# Substitutions in a minibinder against an alphaproteobacterial toxin

The target is a toxin from Alphaproteobacteria, possibly a single domain of it.

Target sequence: MKTAVLSPLAQSDLDDIWSHSVSEWGVRRTSNYVVAIRDAIAQLADTPLIAKDCGDIKPGHRKYGVGSHVVFFKVTPDGIDIVRILHQRMDAGRHLV

Starting binder: MSEEEKKKLVKKAFEKIKKLFKGKSREEAVNILYEYINATYFGMEIRGLPFEFSREDAEKYFDEFEKEQ

Backbone model:
């Protein structure tokens, strides 16, 4: 089974998504949203080619949208490395550089 | 995972979200801690090991860390 490894920054991104969303949506809806992101990451580990290549932003990277966020990752021999999980309105060039 | 390592992770989580406990009952606050940890802590290379976190764990650690505040 392929694995997904979250970088420290990607883990922090996920924590921030949960923390900021809970004030708007409450605990249950926020947790469901974050779990949906984690489920998408698991799918990407198994089938990374469903994600778009974003090598024009940073070589070797792919991106995949989940809700209002975009998961940026690299493919590895054992699965994927999650680099960042950024809001779709954020400038990926600034945050992936 | 050792019990000490688990306690450190839970304490970091508690400190991150404790502002959300304001105005909440104990039961609500314990649920917030439980849901946060189960939603956000998963599969990190640094932690490498399965992370099991029960409702009983949430109750135990919440009471311990709340007392420390």
């Amino acid at each position: 089974m392929k694995t997904a490894v979250l970088s420290p920054l990607a883990q922090s991104d996920l924590d921030d998504i949960w923390s900021h969303s809970v004030s708007e949506w409450g605990v249950r809806r926020t947790s469901n949203y974050v779990v949906a992101i984690r489920d998408a990451i698991a799918q990407l580990a198994d089938t990374p080619l469903i994600a778009k290549d974003c090598g024009d932003i940073k070589p070797g990277h792919r991106k995949y949208g989940v809700g209002s966020h975009v998961v940026f990752f690299k493919v590895t021999p054992d699965g994927i490395d999650i680099v960042r999980i950024l809001h779709q309105r954020m400038d990926a060039g600034r945050h992936l550089v | 995972m050792s019990e000490e390592e688990k306690k450190k992770l839970v304490k970091k989580a508690f400190e991150k979200i404790k502002k959300l406990f304001k105005g909440k009952s104990r039961e609500e606050a314990v649920n917030i801690l439980y849901e946060y940890i189960n939603a956000t802590y998963f599969g990190m290379e640094i932690r490498g090991l399965p992370f099991e976190f029960s409702r009983e764990d949430a109750e135990k650690y919440f009471d311990e860390f709340e007392k420390e505040q």

No experiment stands behind these structures or binding outcomes; all are computed predictions.

## Mutant 1: Ile17→Lys, Tyr36→Arg, Phe42→Leu

With Ile17→Lys, Tyr36→Arg and Phe42→Leu included, the binder was predicted to track the starting design closely. In helix 1, Ile17 had grazed the target's Trp18 and Ser19, whereas lysine reached Val22 and hydrogen-bonded to Ser23. In helix 2, Arg36 replaced tyrosine's hydrogen bond to the target's Asp15 with a salt bridge and still lay against Trp18. Leu42, in the following loop, rested on the target's Arg38 as phenylalanine had. The new polar contacts brought no net gain, and the set was dropped.

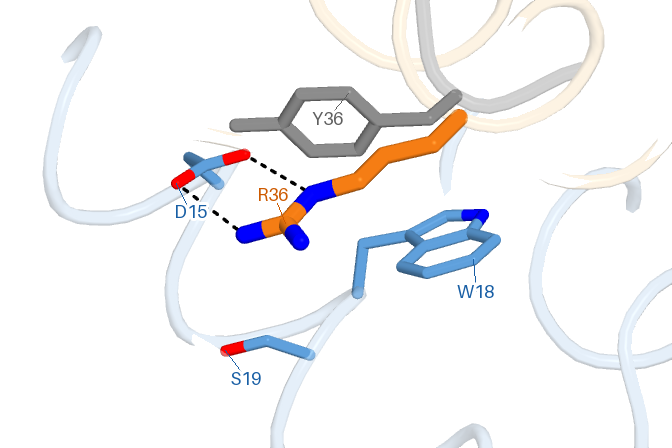
Tyr36→Arg beside the target's Asp15, Trp18 and Ser19, with the old side chain gray, the new one orange and target residues blue. In every panel, a dashed line is a polar contact in that particular model; the discussion ignores those that don't recur across predictions.

## Mutant 2: Tyr41→Leu

Tyr41→Leu against the starting design was a tie in predicted binding. This helix 2 tyrosine had only brushed the target's Gln11 and Asp15, and leucine brushed Gln11 alone. The ring evidently contributed little, and leucine offered this polar patch nothing more. It was not kept.

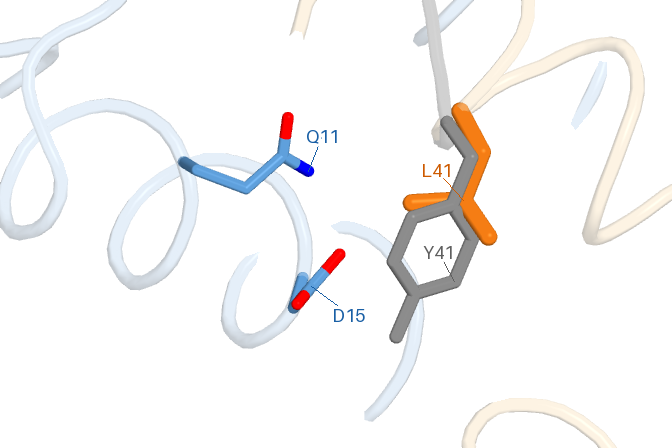
Tyr41→Leu with the target's Gln11 and Asp15.

## Mutant 3: Tyr36→Phe

Tyr36→Phe appeared beneficial to predicted binding. Removing the hydroxyl cost the hydrogen bond to the target's Asp15, but the ring still packed against Asp15 and Trp18. Elsewhere, the binder's Ile46 gained contacts with the target's Leu6 and Ile41. I infer that packing mattered more than the hydrogen bond, which may not have repaid the cost of stripping water from the hydroxyl. This became the best design so far.

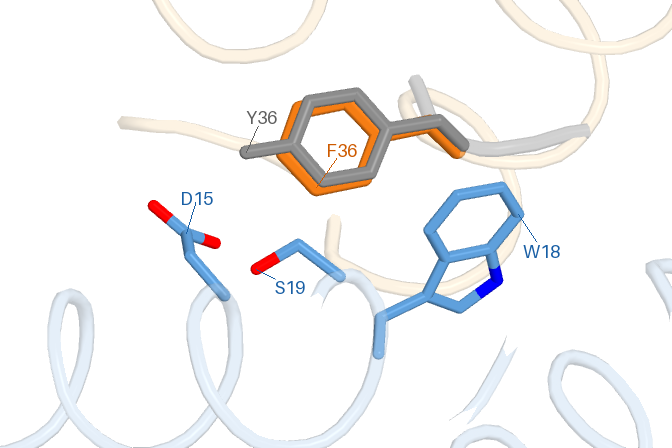
Tyr36→Phe with the target's Asp15, Trp18 and Ser19.

## Mutant 4: Arg47→Lys

Where Arg47→Lys was made, computed affinity was preserved. The loop arginine had no stable partner, and lysine only skimmed the target's Lys2 and Thr3. Exchanging one long cation for another at the rim would be expected to change little, and lysine was not adopted.

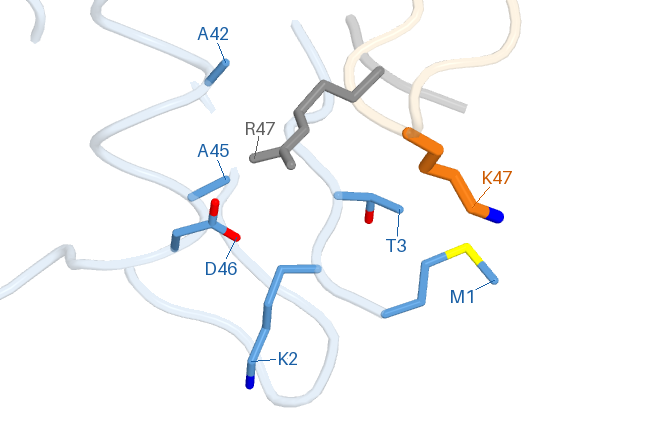
Arg47→Lys with the target's Met1, Lys2, Thr3, Ala42, Ala45 and Asp46.

## Mutant 5: Ala39→Ser, Tyr41→Arg, Arg47→Asn

With Ala39→Ser, Tyr41→Arg and Arg47→Asn in place, the binder was predicted to outperform the best design so far. Ser39, in helix 2, kept alanine's packing against the target's Ser31 and Val34, lost its backbone hydrogen bond to Arg38 and gained a hydrogen bond to Trp18. Where tyrosine had hardly reached the target's Gln11, Arg41 lay along it and formed a salt bridge with Asp15. Position 47 still had no lasting contact.

The gain came although the binder's Lys16 lost its salt bridge to the target's Asp16 and Ile46 lost its recent contacts. The new polar pairings at 39 and 41 were plausible causes, but this mutant could not separate them. All three substitutions were carried forward.

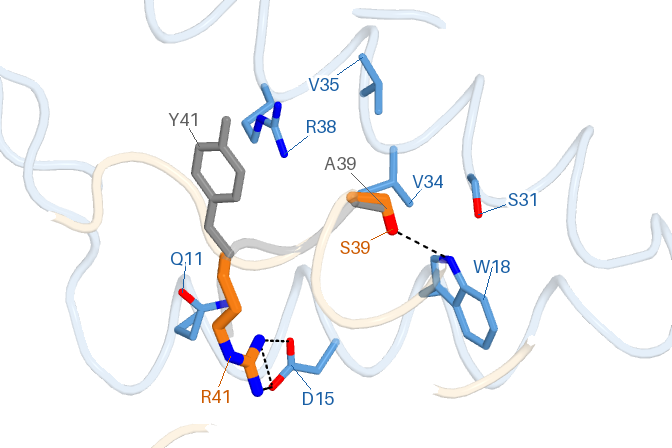
Ala39→Ser and Tyr41→Arg with the target's Gln11, Asp15, Trp18, Ser31, Val34, Val35 and Arg38.

## Mutant 6: Leu20→Phe

The Leu20→Phe mutant's modelled affinity probably stayed level with that of the best design so far. In helix 1, leucine already covered the target's Trp18 and Val22. Phenylalanine added Ser19, while the binder's Glu35 lost its hydrogen bond to the target's Ser31. The smaller hydrophobe seemed sufficient, and it stayed.

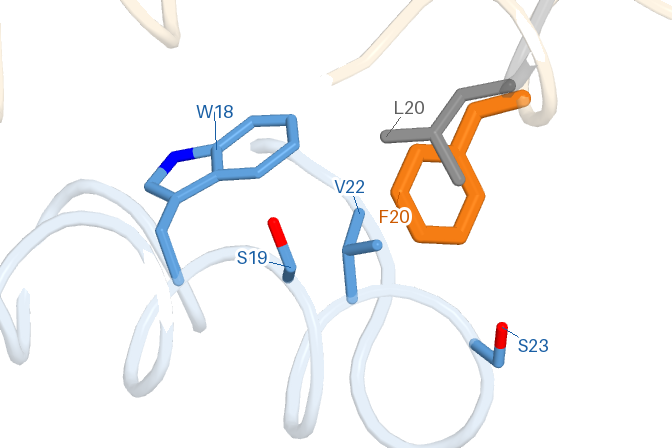
Leu20→Phe with the target's Trp18, Ser19, Val22 and Ser23.

## Mutant 7: Glu35→Phe, Phe36→His, Arg41→Asn

As long as Glu35→Phe, Phe36→His and Arg41→Asn were included, the binder was predicted to fall far short of the best design so far. Phe35, in helix 2, packed on the target's Val27 and Ser31 but could not make glutamate's hydrogen bond to that serine. His36 kept Trp18 and lost Asp15, while the short Asn41 gave up the salt bridge and scarcely reached Gln11.

The pose shifted, and the binder's Asn38 lost its backbone hydrogen bond to the target's Arg38. Withdrawing two contacts from Asp15 at once was a likely cause, though no single substitution could be blamed. None was kept.

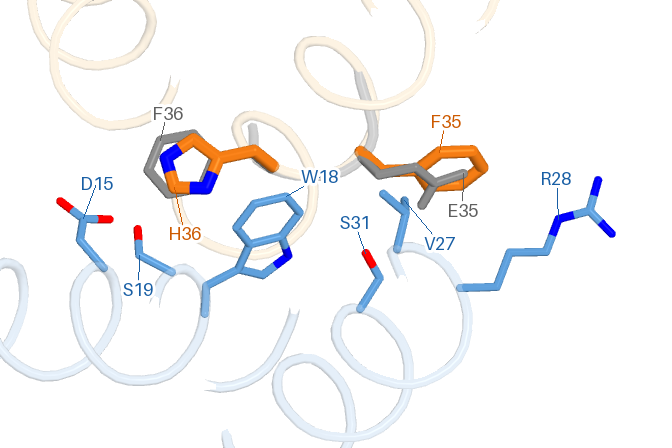
Glu35→Phe and Phe36→His with the target's Asp15, Trp18, Ser19, Val27, Arg28 and Ser31.

## Mutant 8: Phe42→Gly

Comparing Phe42→Gly with the best design so far, the advantage in predicted binding went to the mutant. The loop phenylalanine had packed against the target's Ala4, Arg38, Ile41 and Ala42. Glycine surrendered that packing and made a backbone hydrogen bond to Arg38, while the binder's Asn38 lost its own.

The contacts alone did not explain the gain. Glycine allows backbone angles that other residues resist, so it may have let the end of helix 2 settle more comfortably. The substitution was carried forward.

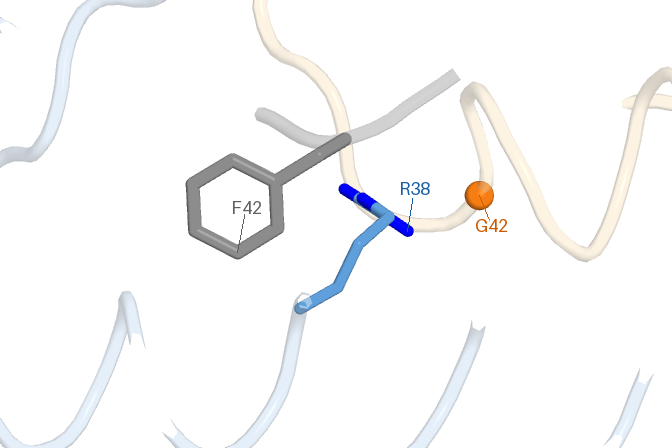
Phe42→Gly beside the target's Arg38, with the old binder laid onto the new pose.

## Mutant 9: Leu20→Arg, Gly42→Glu, Gly43→Glu

Together, Leu20→Arg, Gly42→Glu and Gly43→Glu appeared severely detrimental to predicted binding. The mutant could not be placed reliably on the target, so its contacts were unknown. Beforehand, Leu20 had packed on the target's Val22, Gly42 had hydrogen-bonded to Arg38, and Gly43 had grazed it. A charge facing valine or a stiffer loop could each have been responsible, and the set was discarded.

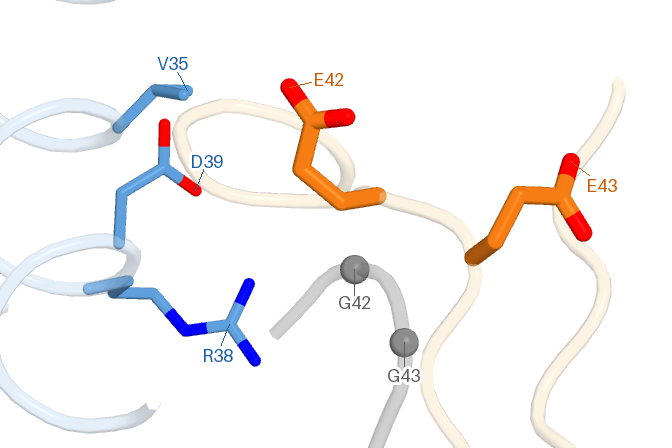
Gly42→Glu and Gly43→Glu with the target's Val35, Arg38 and Asp39, the mutant laid onto the earlier design's pose.

## Mutant 10: Glu35→Gln

Where Glu35→Gln was made, predicted affinity held steady. Glutamine retained the packing against the target's Val27 but lost the hydrogen bond to Ser31. Neither that bond nor the negative charge therefore seemed essential. Glutamate remained.

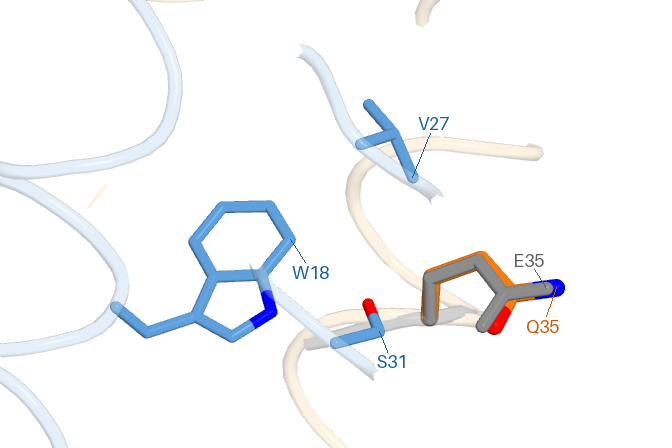
Glu35→Gln with the target's Trp18, Val27 and Ser31.

## Mutant 11: Leu20→Met, Ser39→Asn, Arg41→Glu

With Leu20→Met, Ser39→Asn and Arg41→Glu in place, the binder was predicted to underperform the best design so far by a wide margin. No trustworthy pose emerged. Methionine was a mild replacement for the leucine on the target's Val22, but asparagine may have crowded the space serine occupied among Trp18, Ser31 and Val34. Glutamate also reversed the charge that had paired with Asp15. These remained suspicions, and all three were dropped.

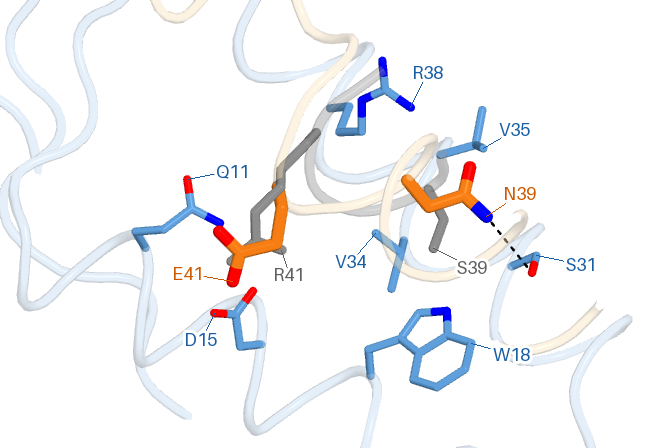
Ser39→Asn and Arg41→Glu with the target's Gln11, Asp15, Trp18, Ser31, Val34, Val35 and Arg38.

## Mutant 12: Arg41→Asp

The Arg41→Asp mutant's computed affinity probably sank far below that of the best design so far. Aspartate lost the salt bridge to the target's Asp15 and made only glancing contact with Gln11 and Arg38. The binder's Lys16 also stopped packing on Asp15, and the backbone hydrogen bonds from Thr40 to Gln11 and from Gly42 to Arg38 disappeared.

This isolated position 41 as a sensitive site. A short acid near Asp15 presumably replaced attraction with repulsion, which would also fit the glutamate in mutant 11. Arginine was retained.

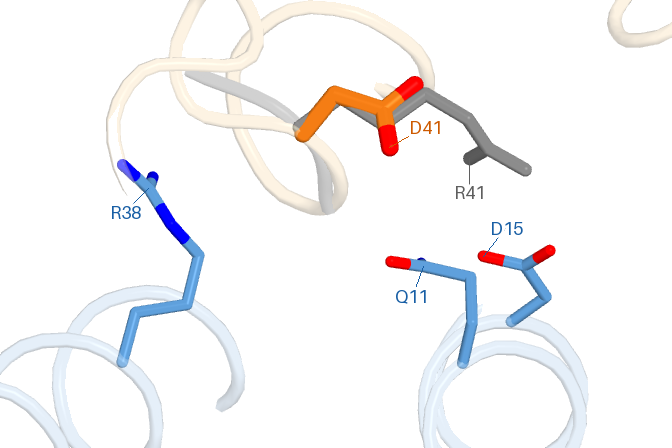
Arg41→Asp with the target's Gln11, Asp15 and Arg38.

## Mutant 13: Ala13→Asn

With Ala13→Asn included, the binder was expected to track the best design so far closely. This helix 1 alanine had no consistent contact, and asparagine just brushed the target's Asp15, apparently too lightly to matter. It was not carried forward.

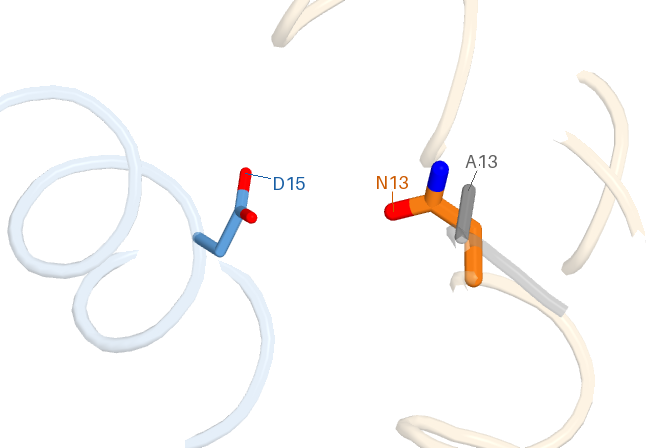
Ala13→Asn with the target's Asp15.

## Mutant 14: Ile17→Val

Ile17→Val against the best design so far was a draw in modelled binding. Isoleucine had made no steady contact, whereas valine packed on the target's Trp18. Meanwhile, the binder's Lys16 switched its salt bridge from the target's Asp15 to Asp16, suggesting that either partner would serve. Isoleucine stayed.

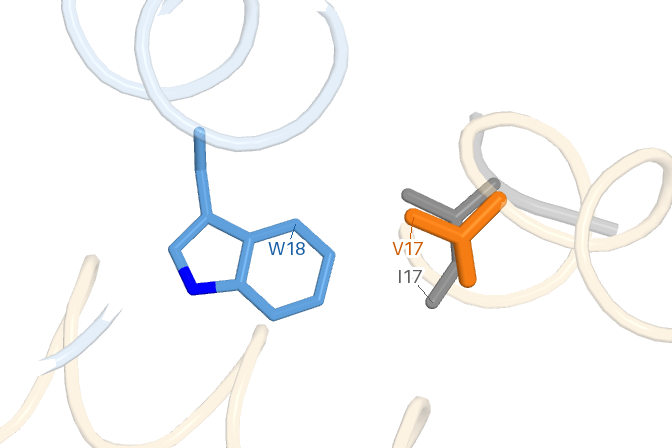
Ile17→Val with the target's Trp18.

## Mutant 15: Phe36→Trp

Phe36→Trp appeared detrimental to predicted binding. Tryptophan kept the packing against the target's Asp15 and Trp18 and even added a hydrogen bond to Ser19, so the contacts did not account for the loss. The larger ring may have fitted awkwardly. As with tyrosine, an extra hydrogen bond did not beat plain phenylalanine, which remained.

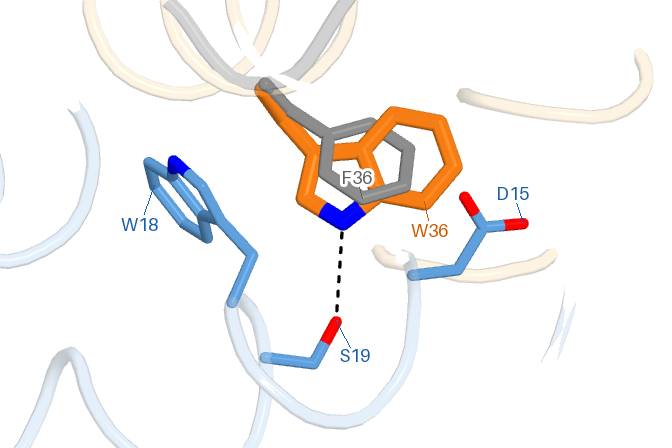
Phe36→Trp with the target's Asp15, Trp18 and Ser19.

## Mutant 16: Gly43→Ser

Where Gly43→Ser was made, predicted affinity was preserved. Both loop residues merely grazed the target's Arg38. The backbone hydrogen bond to that arginine moved from the binder's Gly42 to Ser39, and Met44 came to pack against it. Arg38 thus seemed to accept several partners. Serine was not adopted.

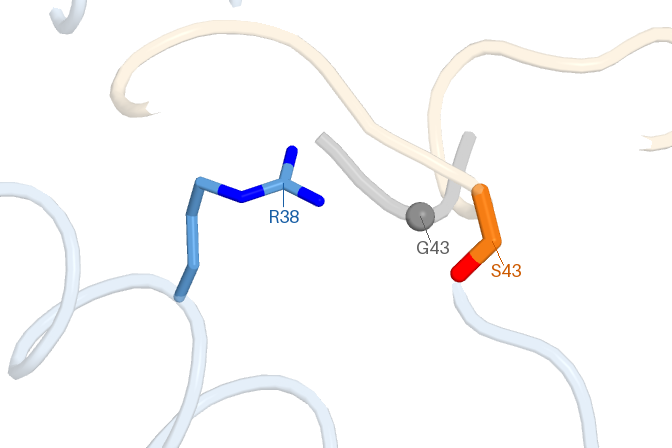
Gly43→Ser with the target's Arg38.

## The best design and what the target wants

Mutant 8 was the best overall, carrying Tyr36→Phe, Ala39→Ser, Tyr41→Arg, Phe42→Gly and Arg47→Asn. It was predicted to bind far better than the starting design, with a confidently modelled interface.

Final binder: MSEEEKKKLVKKAFEKIKKLFKGKSREEAVNILYEFINSTRGGMEINGLPFEFSREDAEKYFDEFEKEQ

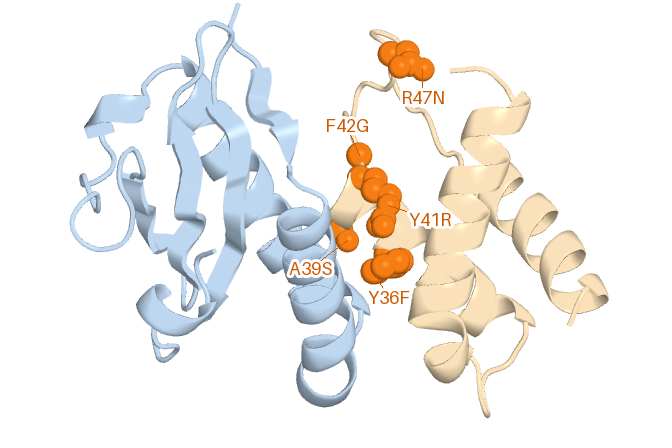
The final complex, with the target pale blue, the binder pale orange and side chains that differ from the start as orange spheres.

The predictions favored a binder whose helix 2 gripped the target's Asp15 and Trp18. Position 36 did best with phenylalanine, ahead of tyrosine and tryptophan. Position 41 suited arginine, long enough to lie along the target's Gln11 and pair with Asp15. A small residue served at 39, where serine hydrogen-bonded to Trp18, although its benefit was never isolated. Glycine was preferred to phenylalanine at 42, with its backbone engaging the target's Arg38.

Around this core, the binder's Ile32 and Thr40 packed on Trp18, Thr40 made a backbone hydrogen bond to Gln11, Leu20 covered Val22, and Lys16 supplied a second cation for Asp15. Positions 13, 17, 35, 43 and 47 tolerated modest changes. The predictions argued most clearly against an acid at 41 and extra bulk at 36, and less directly against charging Leu20 together with the loop glycines.